# Fitting a minibinder to an odorant-binding protein-like target

The starting design was a 64-residue minibinder that rested a strand, two helices and an acidic tail against its target, an odorant-binding protein-like sequence from the pangolin genus Manis. All structures and binding outcomes described here were computed rather than measured.

Target sequence: MKMQILLLTLVLGLVCANQKPVPQNDMLISIQLNTLQMAASNKGKITDEGPFHAYVRQIEMNMQNGKIFFKFFVKENGECVQKLAEGTKIEDDVYQVTYSGENEFKIVCKNENAMIAEIKNKDVDGVETNLIALFGKESDISEKAVAKFRKITADLGIPKDNIVNIISSDDCPAI

Starting binder sequence: QFTIRINSAESYREARRILIQYYNYLKRQGQANSPTAQAVKPMLDFLYGSGSSSDDDDDDDFSQ

Computed backbone of the complex, before any changes:
């Protein structure tokens, strides 16, 4: 009884020294990440001001109801414009997301420093694009993570020339 | 309701360790199917991911 109360307090309120508990309706995992690199079968989607030339800031997951939220910037007429995309879980690690058409967002690799996702986009004109995203912090990313991103990209038949180093042009604000 | 904010490898690893300890505690108390355990389990499953068999904190998903 007393130990159960102490353990519950330690887990829920004091999980991590740099955690910022914010009362909300559900239990959320909020991950602060940046878009490091993107690859796309249609490179036009990820070149300057393309809809997937996106500077991610936060990926937030509600593990109870299966919702996912992306907070990110895209450039429109040279300016950072904040966007929010929402998705719903359709399978473990797979989400349906409405943004620039419809997307299957599949988390294929993750650890404490990085996330790799495969994105299958079908835009409003019915054009299909396969994308790979590498998320992380530039200062923390390992050579293994970059190599894995390159391997997954190559295995999907996406040329290495269709890789864009998104982080190098990221001058958008924090959120 | 609570939000776990992950902004570093340290906060990721600390959340993993504490959530596994809490989930194992709930199991030992016969509460594996409780509403509390059902709220914690999907968070724990995400933080450990599929396919990891190591209790080591290295990047197993990227070792292929």
């Amino acid at each position: 009884m007393k130990m159960q109360i102490l353990l519950l307090t330690l887990v829920l309120g004091l999980v991590c020294a740099n955690q910022k508990p914010v009362p909300q309706n559900d239990m959320l995992i909020s991950i602060q990440l940046n878009t490091l690199q993107m690859a796309a079968s249609n490179k036009g989607k990820i070149t300057d001001e393309g809809p997937f030339h996106a500077y991610v800031r936060q990926i937030e997951m509600n593990m109870q109801n299966g919702k996912i939220f992306f907070k990110f910037f895209v450039k429109e007429n040279g300016e950072c414009v904040q966007k929010l995309a929402e998705g719903t879980k359709i399978e473990d690690d797979v989400y349906q997301v409405t943004y620039s058409g419809e997307n299957e967002f599949k988390i294929v690799c993750k650890n404490e420093n990085a996330m790799i996702a495969e994105i299958k986009n079908k835009d409003v004109d019915g054009v299909e694009t396969n994308l790979i995203a590498l998320f992380g912090k530039e200062s923390d990313i390992s050579e293994k993570a970059v190599a894995k991103f390159r391997k997954i990209t190559a295995d999907l038949g996406i040329p290495k020339d269709n890789i864009v180093n998104i982080i190098s042009s990221d001058d958008c604000p924090a959120i | 309701q609570f939000t776990i904010r992950i902004n570093s490898a340290e906060s990721y690893r600390e959340a993993r360790r504490i959530l596994i300890q809490y989930y194992n505690y709930l199991k030992r108390q016969g509460q594996a199917n409780s509403p509390t355990a059902q709220a914690v389990k999907p968070m724990l499953d995400f933080l450990y991911g599929s396919g990891s068999s190591s209790d080591d904190d290295d990047d197993d998903d990227f070792s292929q």

The binder's strand paired with a target strand, with F2, I4 and I6 making backbone hydrogen bonds along target L28, S30 and Q32. On the first helix, A9, Y12 and R13 gathered around target E112. The second helix laid A39, P42, M43 and F46 across a largely hydrophobic patch that included target M27, I29, I31, M61 and M63. In the tail, F62 lodged between target strand residues such as C109 and I116 and the helix bearing A145 and K148.

Each round made one substitution in the binder and compared the variant with the parent, the best design up to that point.

## The tail and the first helix

In round 1, the D59N variant's predicted affinity sank below the parent's. D59, in the tail, had rested against target N111. Asparagine, similar in size but uncharged, lost that contact, and as the binder shifted, its Y12 also parted from N111. The charge may have helped to position the tail, and D59 was retained.

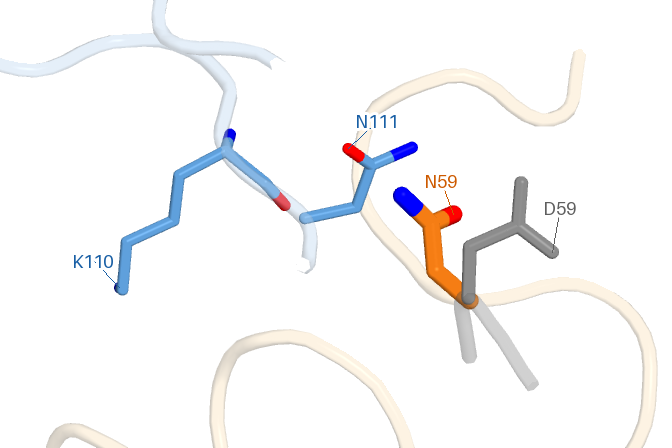
D59N near target K110 and N111, with the old binder laid onto the new pose; close-ups show the old side chain in gray, the new one in orange and target residues in blue. The close-ups each come from a single predicted structure, whose polar contacts are dashed; the discussion ignores those that don't recur across predictions.

Round 2 introduced Q29T, which was predicted to match the parent as a binder. Neither glutamine nor the shorter threonine made lasting contact with the target from this first-helix site, which may explain the tolerance despite a shift in pose. The substitution was not kept.

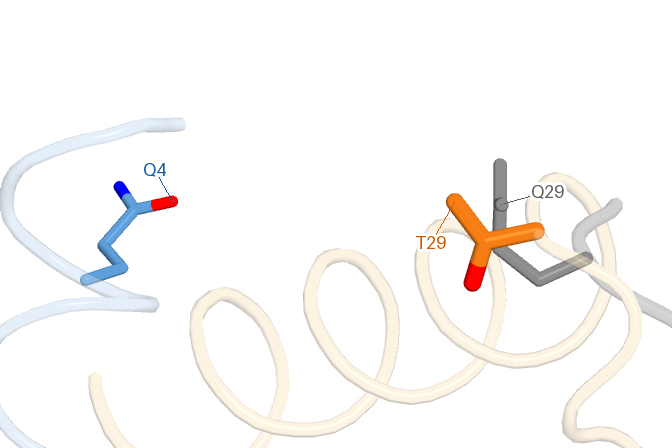
Q29T, shown with target Q4.

In round 3, the prediction was that Q64E left binding about the same. The binder's terminal glutamine had only grazed target K148. Glutamate could in principle have paired with that lysine, but it formed no persistent contact, and the parent stood.

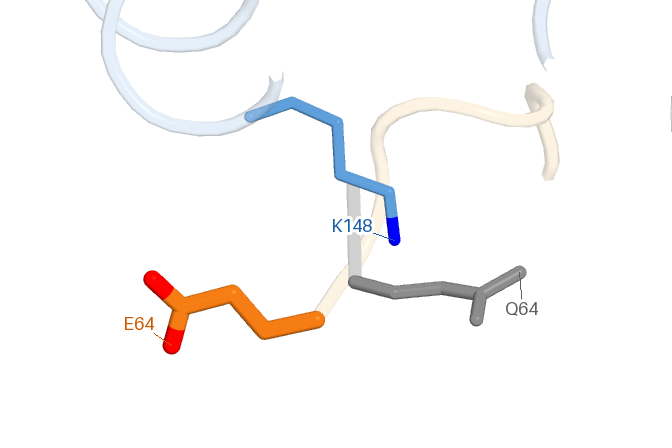
Q64E, shown with target K148.

Round 4 tested Y12F: modelled binding held steady. Without its hydroxyl, this first-helix ring still lay against target N111 and E112, suggesting that the hydroxyl was dispensable. The pose moved, and target E112 lost its contact with A9 and its salt bridge with R13, while binder I6 reached E112 and binder Y22 reached target M27. These changes may have offset one another. Y12 stayed.

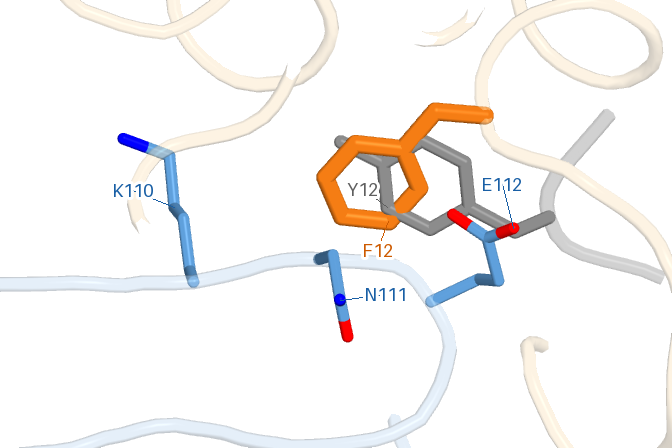
Y12F with target K110, N111 and E112, the old binder laid onto the new pose.

## The second helix at position 46

For F46D, in round 5, predicted binding was far lower. F46 had nestled among target I29, I31, M61, M63 and K110, whereas the aspartate variant could not be placed reliably on the target. Burying a carboxylate among nonpolar side chains strips away its water with little compensation, a likely penalty on top of losing the ring. The variant was discarded.

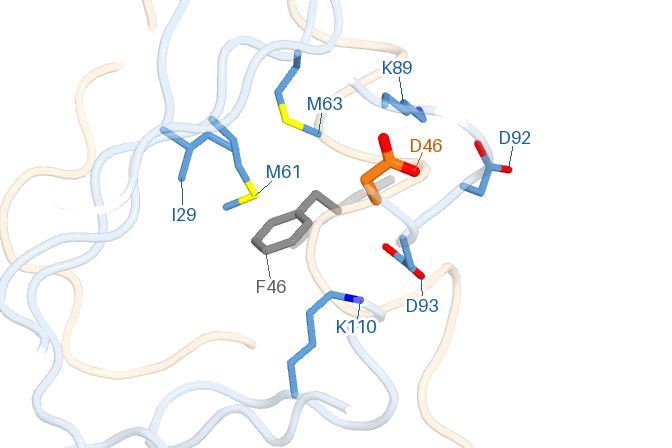
The F46D variant laid onto the earlier design's pose, with target residues including I29, M61, M63 and K110.

With F46L, in round 6, the binder was predicted to be a looser partner, though the loss was smaller than with aspartate. Its position on the target was again uncertain, so no new contacts could be assigned. Since leucine is also hydrophobic, the site probably needed the size or flat shape of phenylalanine as well. F46 was retained.

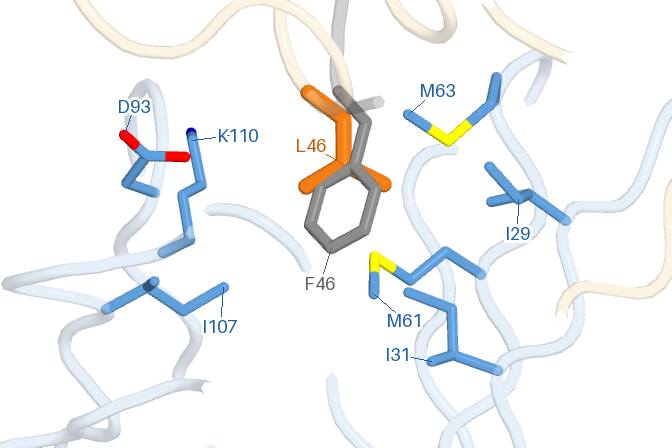
F46L among target residues including I29, I31, M61, M63 and K110.

## The strand and its adjoining loop

In round 7, the F2L variant's computed affinity stayed level with the parent's. Leucine gave up the ring's contact with target L12, but kept the backbone hydrogen bonding to L28 and extended it to D26. The binder shifted, and its A39 left target M27. Backbone pairing seemed to matter more here than the ring, and the parent was unchanged.

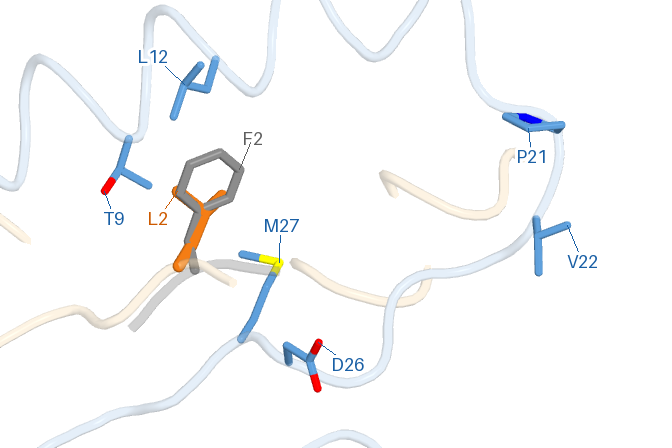
F2L with target residues including L12, D26 and M27.

Round 8 introduced N7D, which was predicted to outperform the parent. In the loop just after the strand, aspartate preserved the hydrogen bond from its backbone to target K137 and added contact with target Q32. That contact may have helped, as may a negative charge near the lysine, although no salt bridge appeared. N7D was carried forward into the new parent.

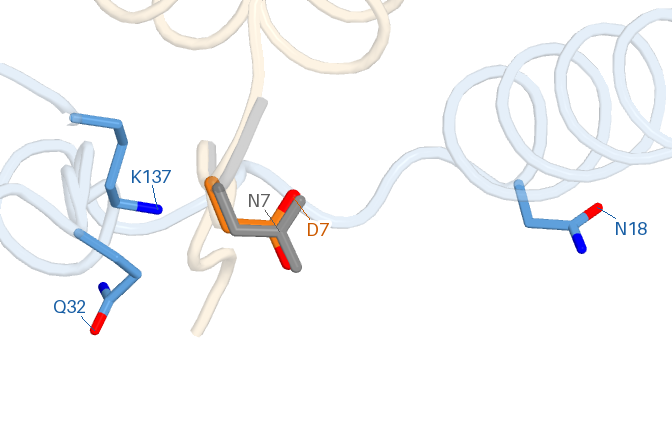
N7D with target N18, Q32 and K137.

## The helices around target M27

In round 9, A39T was expected to leave binding essentially unchanged. On the second helix, alanine had touched target M27 and Q64; the larger, more polar threonine kept only M27. Elsewhere, binder D59 gained a hydrogen bond to target N111. The exchange brought no evident advantage and was not adopted.

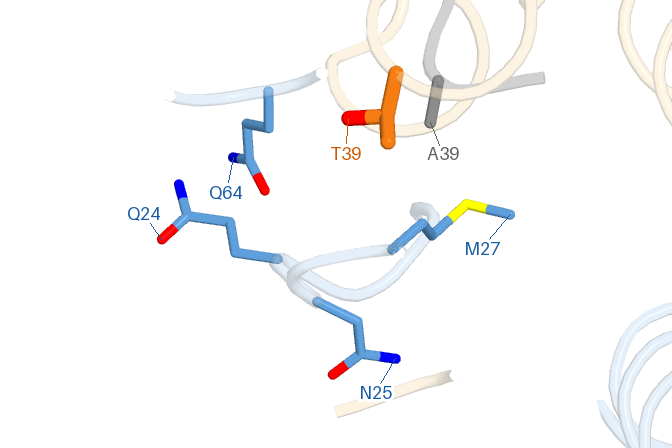
A39T with target Q24, N25, M27 and Q64.

Round 10 tested Y22R: predicted binding held at the parent's level. Replacing an aromatic ring with a flexible, positively charged side chain is a large chemical change, but neither residue engaged the target consistently from this first-helix position. There was probably little at the interface to disturb, and Y22 remained.

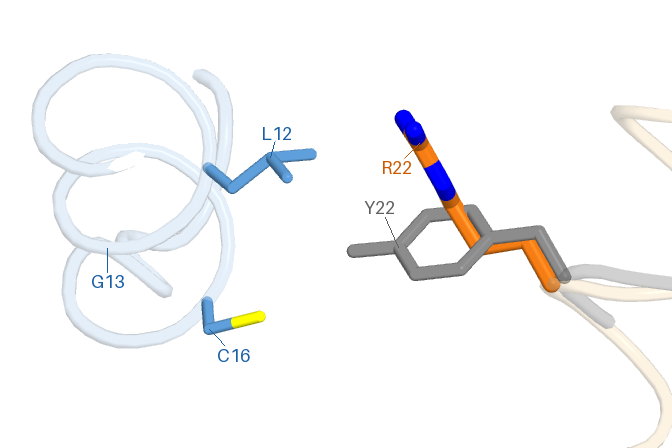
Y22R with target L12, G13 and C16.

For V40L, in round 11, computed binding was steady. Valine on the second helix had leaned on target M27, while leucine, despite its extra carbon, only brushed it. A longer side chain thus gave no closer fit, and the contact appeared to be a minor one. V40 was kept.

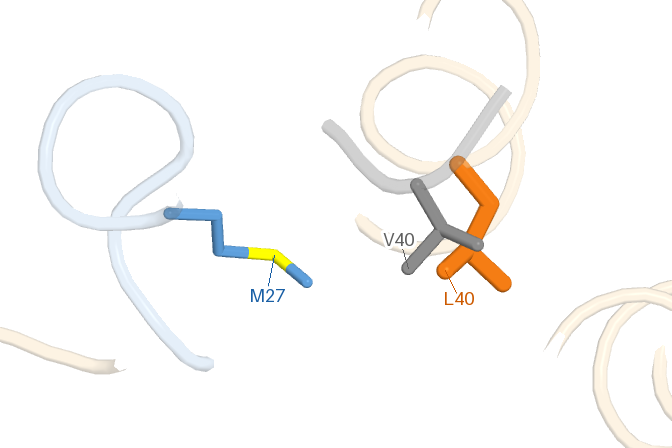
V40L beside target M27.

With M43W, in round 12, the binder became a looser partner in the prediction. Methionine had fitted against target M27, I29 and M63. Tryptophan touched all of these and L28 too, but the pose changed. Its rigid rings may have displaced the second helix where flexible methionine could adapt to the surface, so that wider contact meant a poorer fit. M43 stayed.

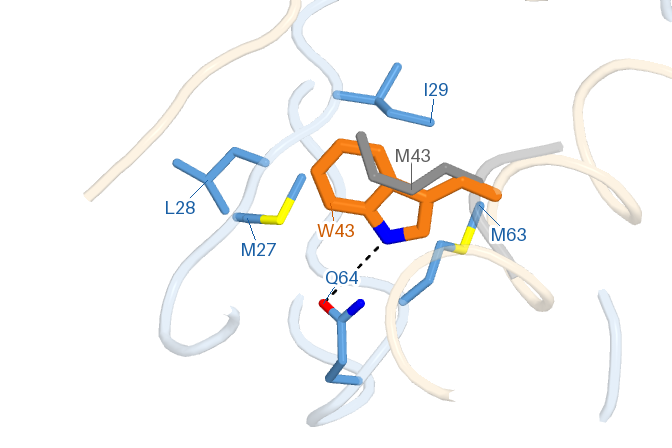
M43W with target M27, L28, I29, M63 and Q64.

## From the strand into the first helix

In round 13, the R5N variant's predicted affinity remained close to the parent's. Arginine had lain against target Q32, whereas the shorter asparagine made only glancing contact with target S30 and Q32. This strand side chain apparently contributed little, and the parent was retained.

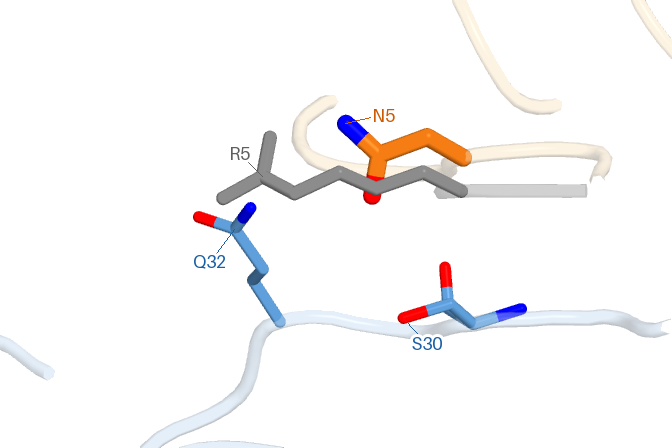
R5N with target S30 and Q32.

Round 14 introduced A9R, and the parent was predicted to be the better binder. Alanine had sat against target E112; arginine kept that contact and added a salt bridge to it. The contacts alone did not explain the loss. One possibility is that immobilizing and partly dehydrating a long side chain, one helical turn from the binder's positive R13, cost more than the bridge returned. A9 was kept.

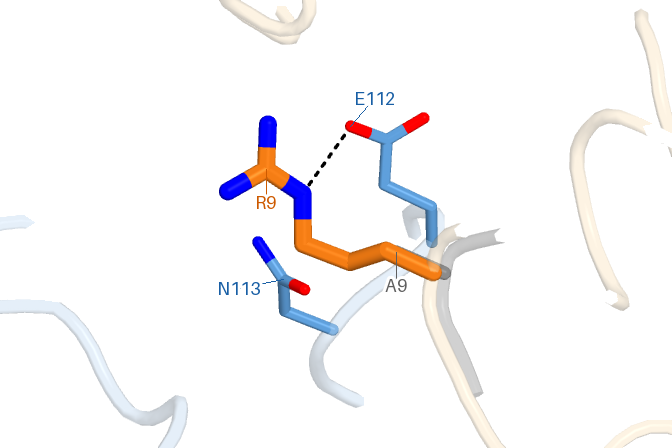
A9R with target E112 and N113.

In round 15, the prediction was that I6E weakened binding greatly. Isoleucine had made backbone hydrogen bonds with target S30 and Q32 while its side chain covered I31. With glutamate, no dependable arrangement of the complex emerged. Isoleucine is nonpolar and favors strands, so its replacement may have undermined both the hydrophobic contact and the strand pairing. The variant was dropped.

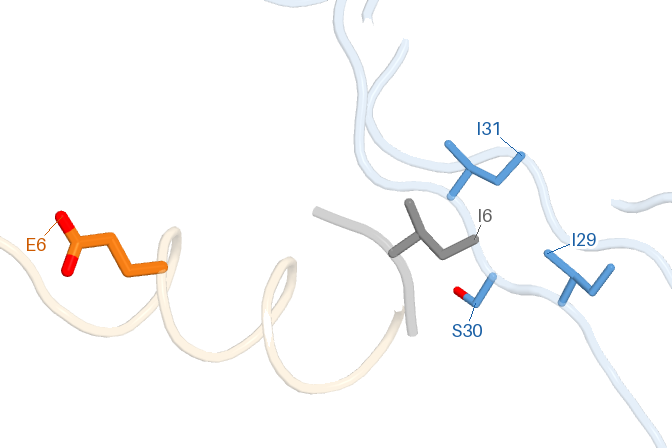
The I6E variant laid onto the earlier design's pose, with target I29, S30 and I31.

Round 16 tested Y12W: modelled binding improved over the parent. Tryptophan maintained tyrosine's contacts with target N111 and E112 and also reached I31. Taken with the neutral result for phenylalanine in an earlier parent, this suggested that the site rewarded a larger aromatic surface and had little use for the hydroxyl. Y12W joined N7D in the parent.

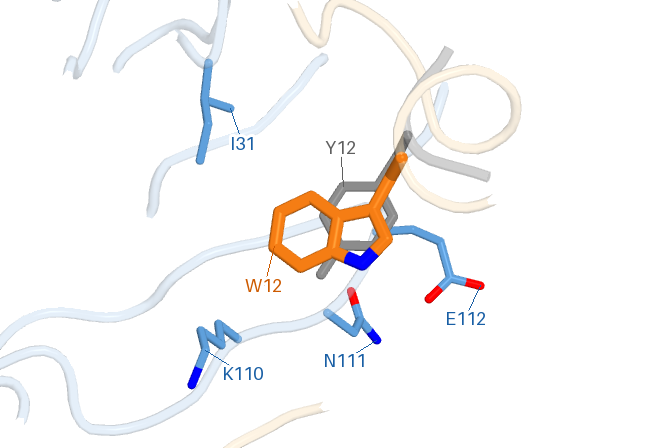
Y12W with target I31, K110, N111 and E112.

## The second helix and the tail

For P42K, in round 17, predicted binding was higher. Lysine touched target M63, as proline had, and the contact changes lay elsewhere. Binder T36 and A39 gained contact with target M27, and M43 with target L28, while binder D60 lost its hydrogen bond and packing with target N111. Proline lacks a backbone amide hydrogen and constrains a helix, so its removal may have let the second helix settle more closely. A specific benefit from lysine was not established. P42K was carried forward.

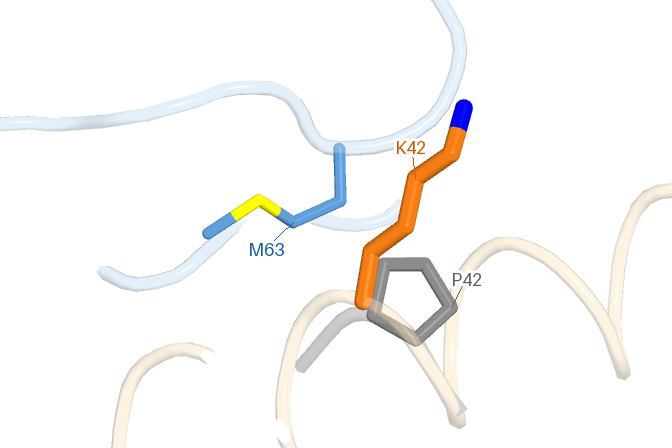
P42K beside target M63.

With D61S, in round 18, the binder was expected to be about as tight a partner as before. D61 had touched the target in the starting design but had no stable contact in this parent. In a shifted pose, serine restored the contact with target C109 and the hydrogen bond to the backbone of K110. Such contacts may yield little when a flexible tail must be ordered to make them. The parent stood.

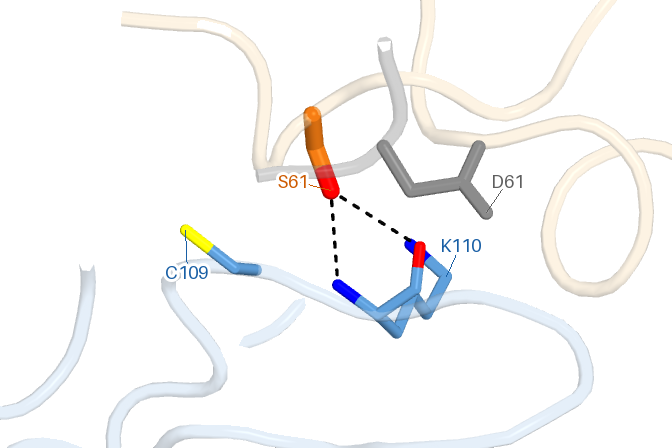
D61S with target C109 and K110, the old binder laid onto the new pose.

Round 19 repeated A39T, now alongside W12 and K42, and the variant's predicted affinity again stayed level with the parent's. This time threonine kept all of alanine's contacts, with target M27, M63 and Q64. Binder W12 and L47 gained contact with target I31 and I29, respectively, while M43 lost target L28. Threonine thus appeared to be tolerated in both backgrounds, but it was not adopted.

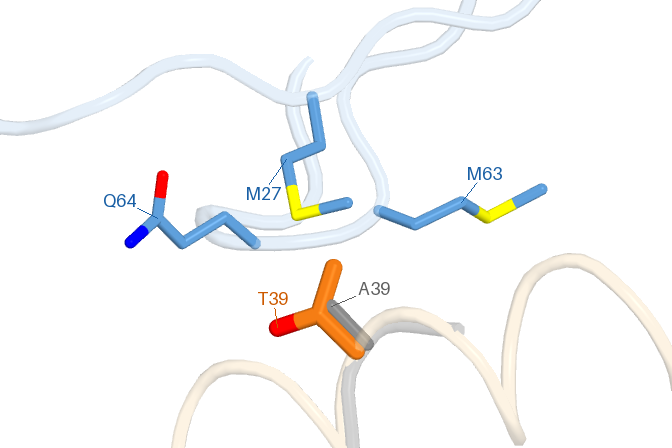
A39T with target M27, M63 and Q64, the old binder laid onto the new pose.

## The whole interface

The best design was the parent established in round 17. It carried N7D, Y12W and P42K, and was predicted to bind far better than the starting design.

Final binder sequence: QFTIRIDSAESWREARRILIQYYNYLKRQGQANSPTAQAVKKMLDFLYGSGSSSDDDDDDDFSQ

Its interface was modelled with confidence and preserved the original arrangement of strand, helices and tail. W12 lay against target N111 and E112, but its contact with I31, seen in rounds 16 and 19, was absent. That contact was therefore an uncertain explanation for the benefit of tryptophan.

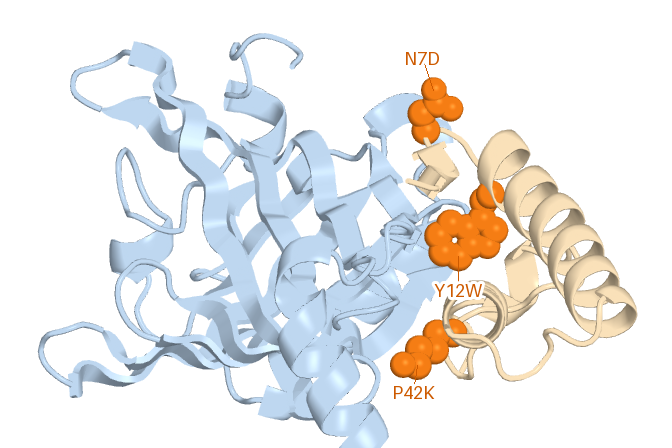
The whole final complex, with the target in pale blue, the binder in pale orange and side chains that differ from the start as orange spheres.

For this target, the predictions favored a binder strand paired along target D26 to Q32, together with well-fitted hydrophobic side chains over the neighboring patch: isoleucine at binder position 6, flexible methionine at 43 and phenylalanine at 46. Around this core they favored aspartate at 7, a small alanine at 9, the large aromatic surface of tryptophan at 12 and lysine over proline at 42. The salt bridge from R13 to target E112 and the broad contacts of binder F62 appeared in both the starting and final designs, although neither residue was tested by substitution.

Binder positions 2, 5, 22, 29, 39, 40, 61 and 64 tolerated the substitutions tried, without clear gain. The predictions disfavored shrinking F46 to leucine, enlarging M43 to tryptophan, placing arginine at 9 and neutralizing D59 to asparagine. Above all, they argued against acidic side chains at 6 and 46, where the binder met the target's hydrophobic surface.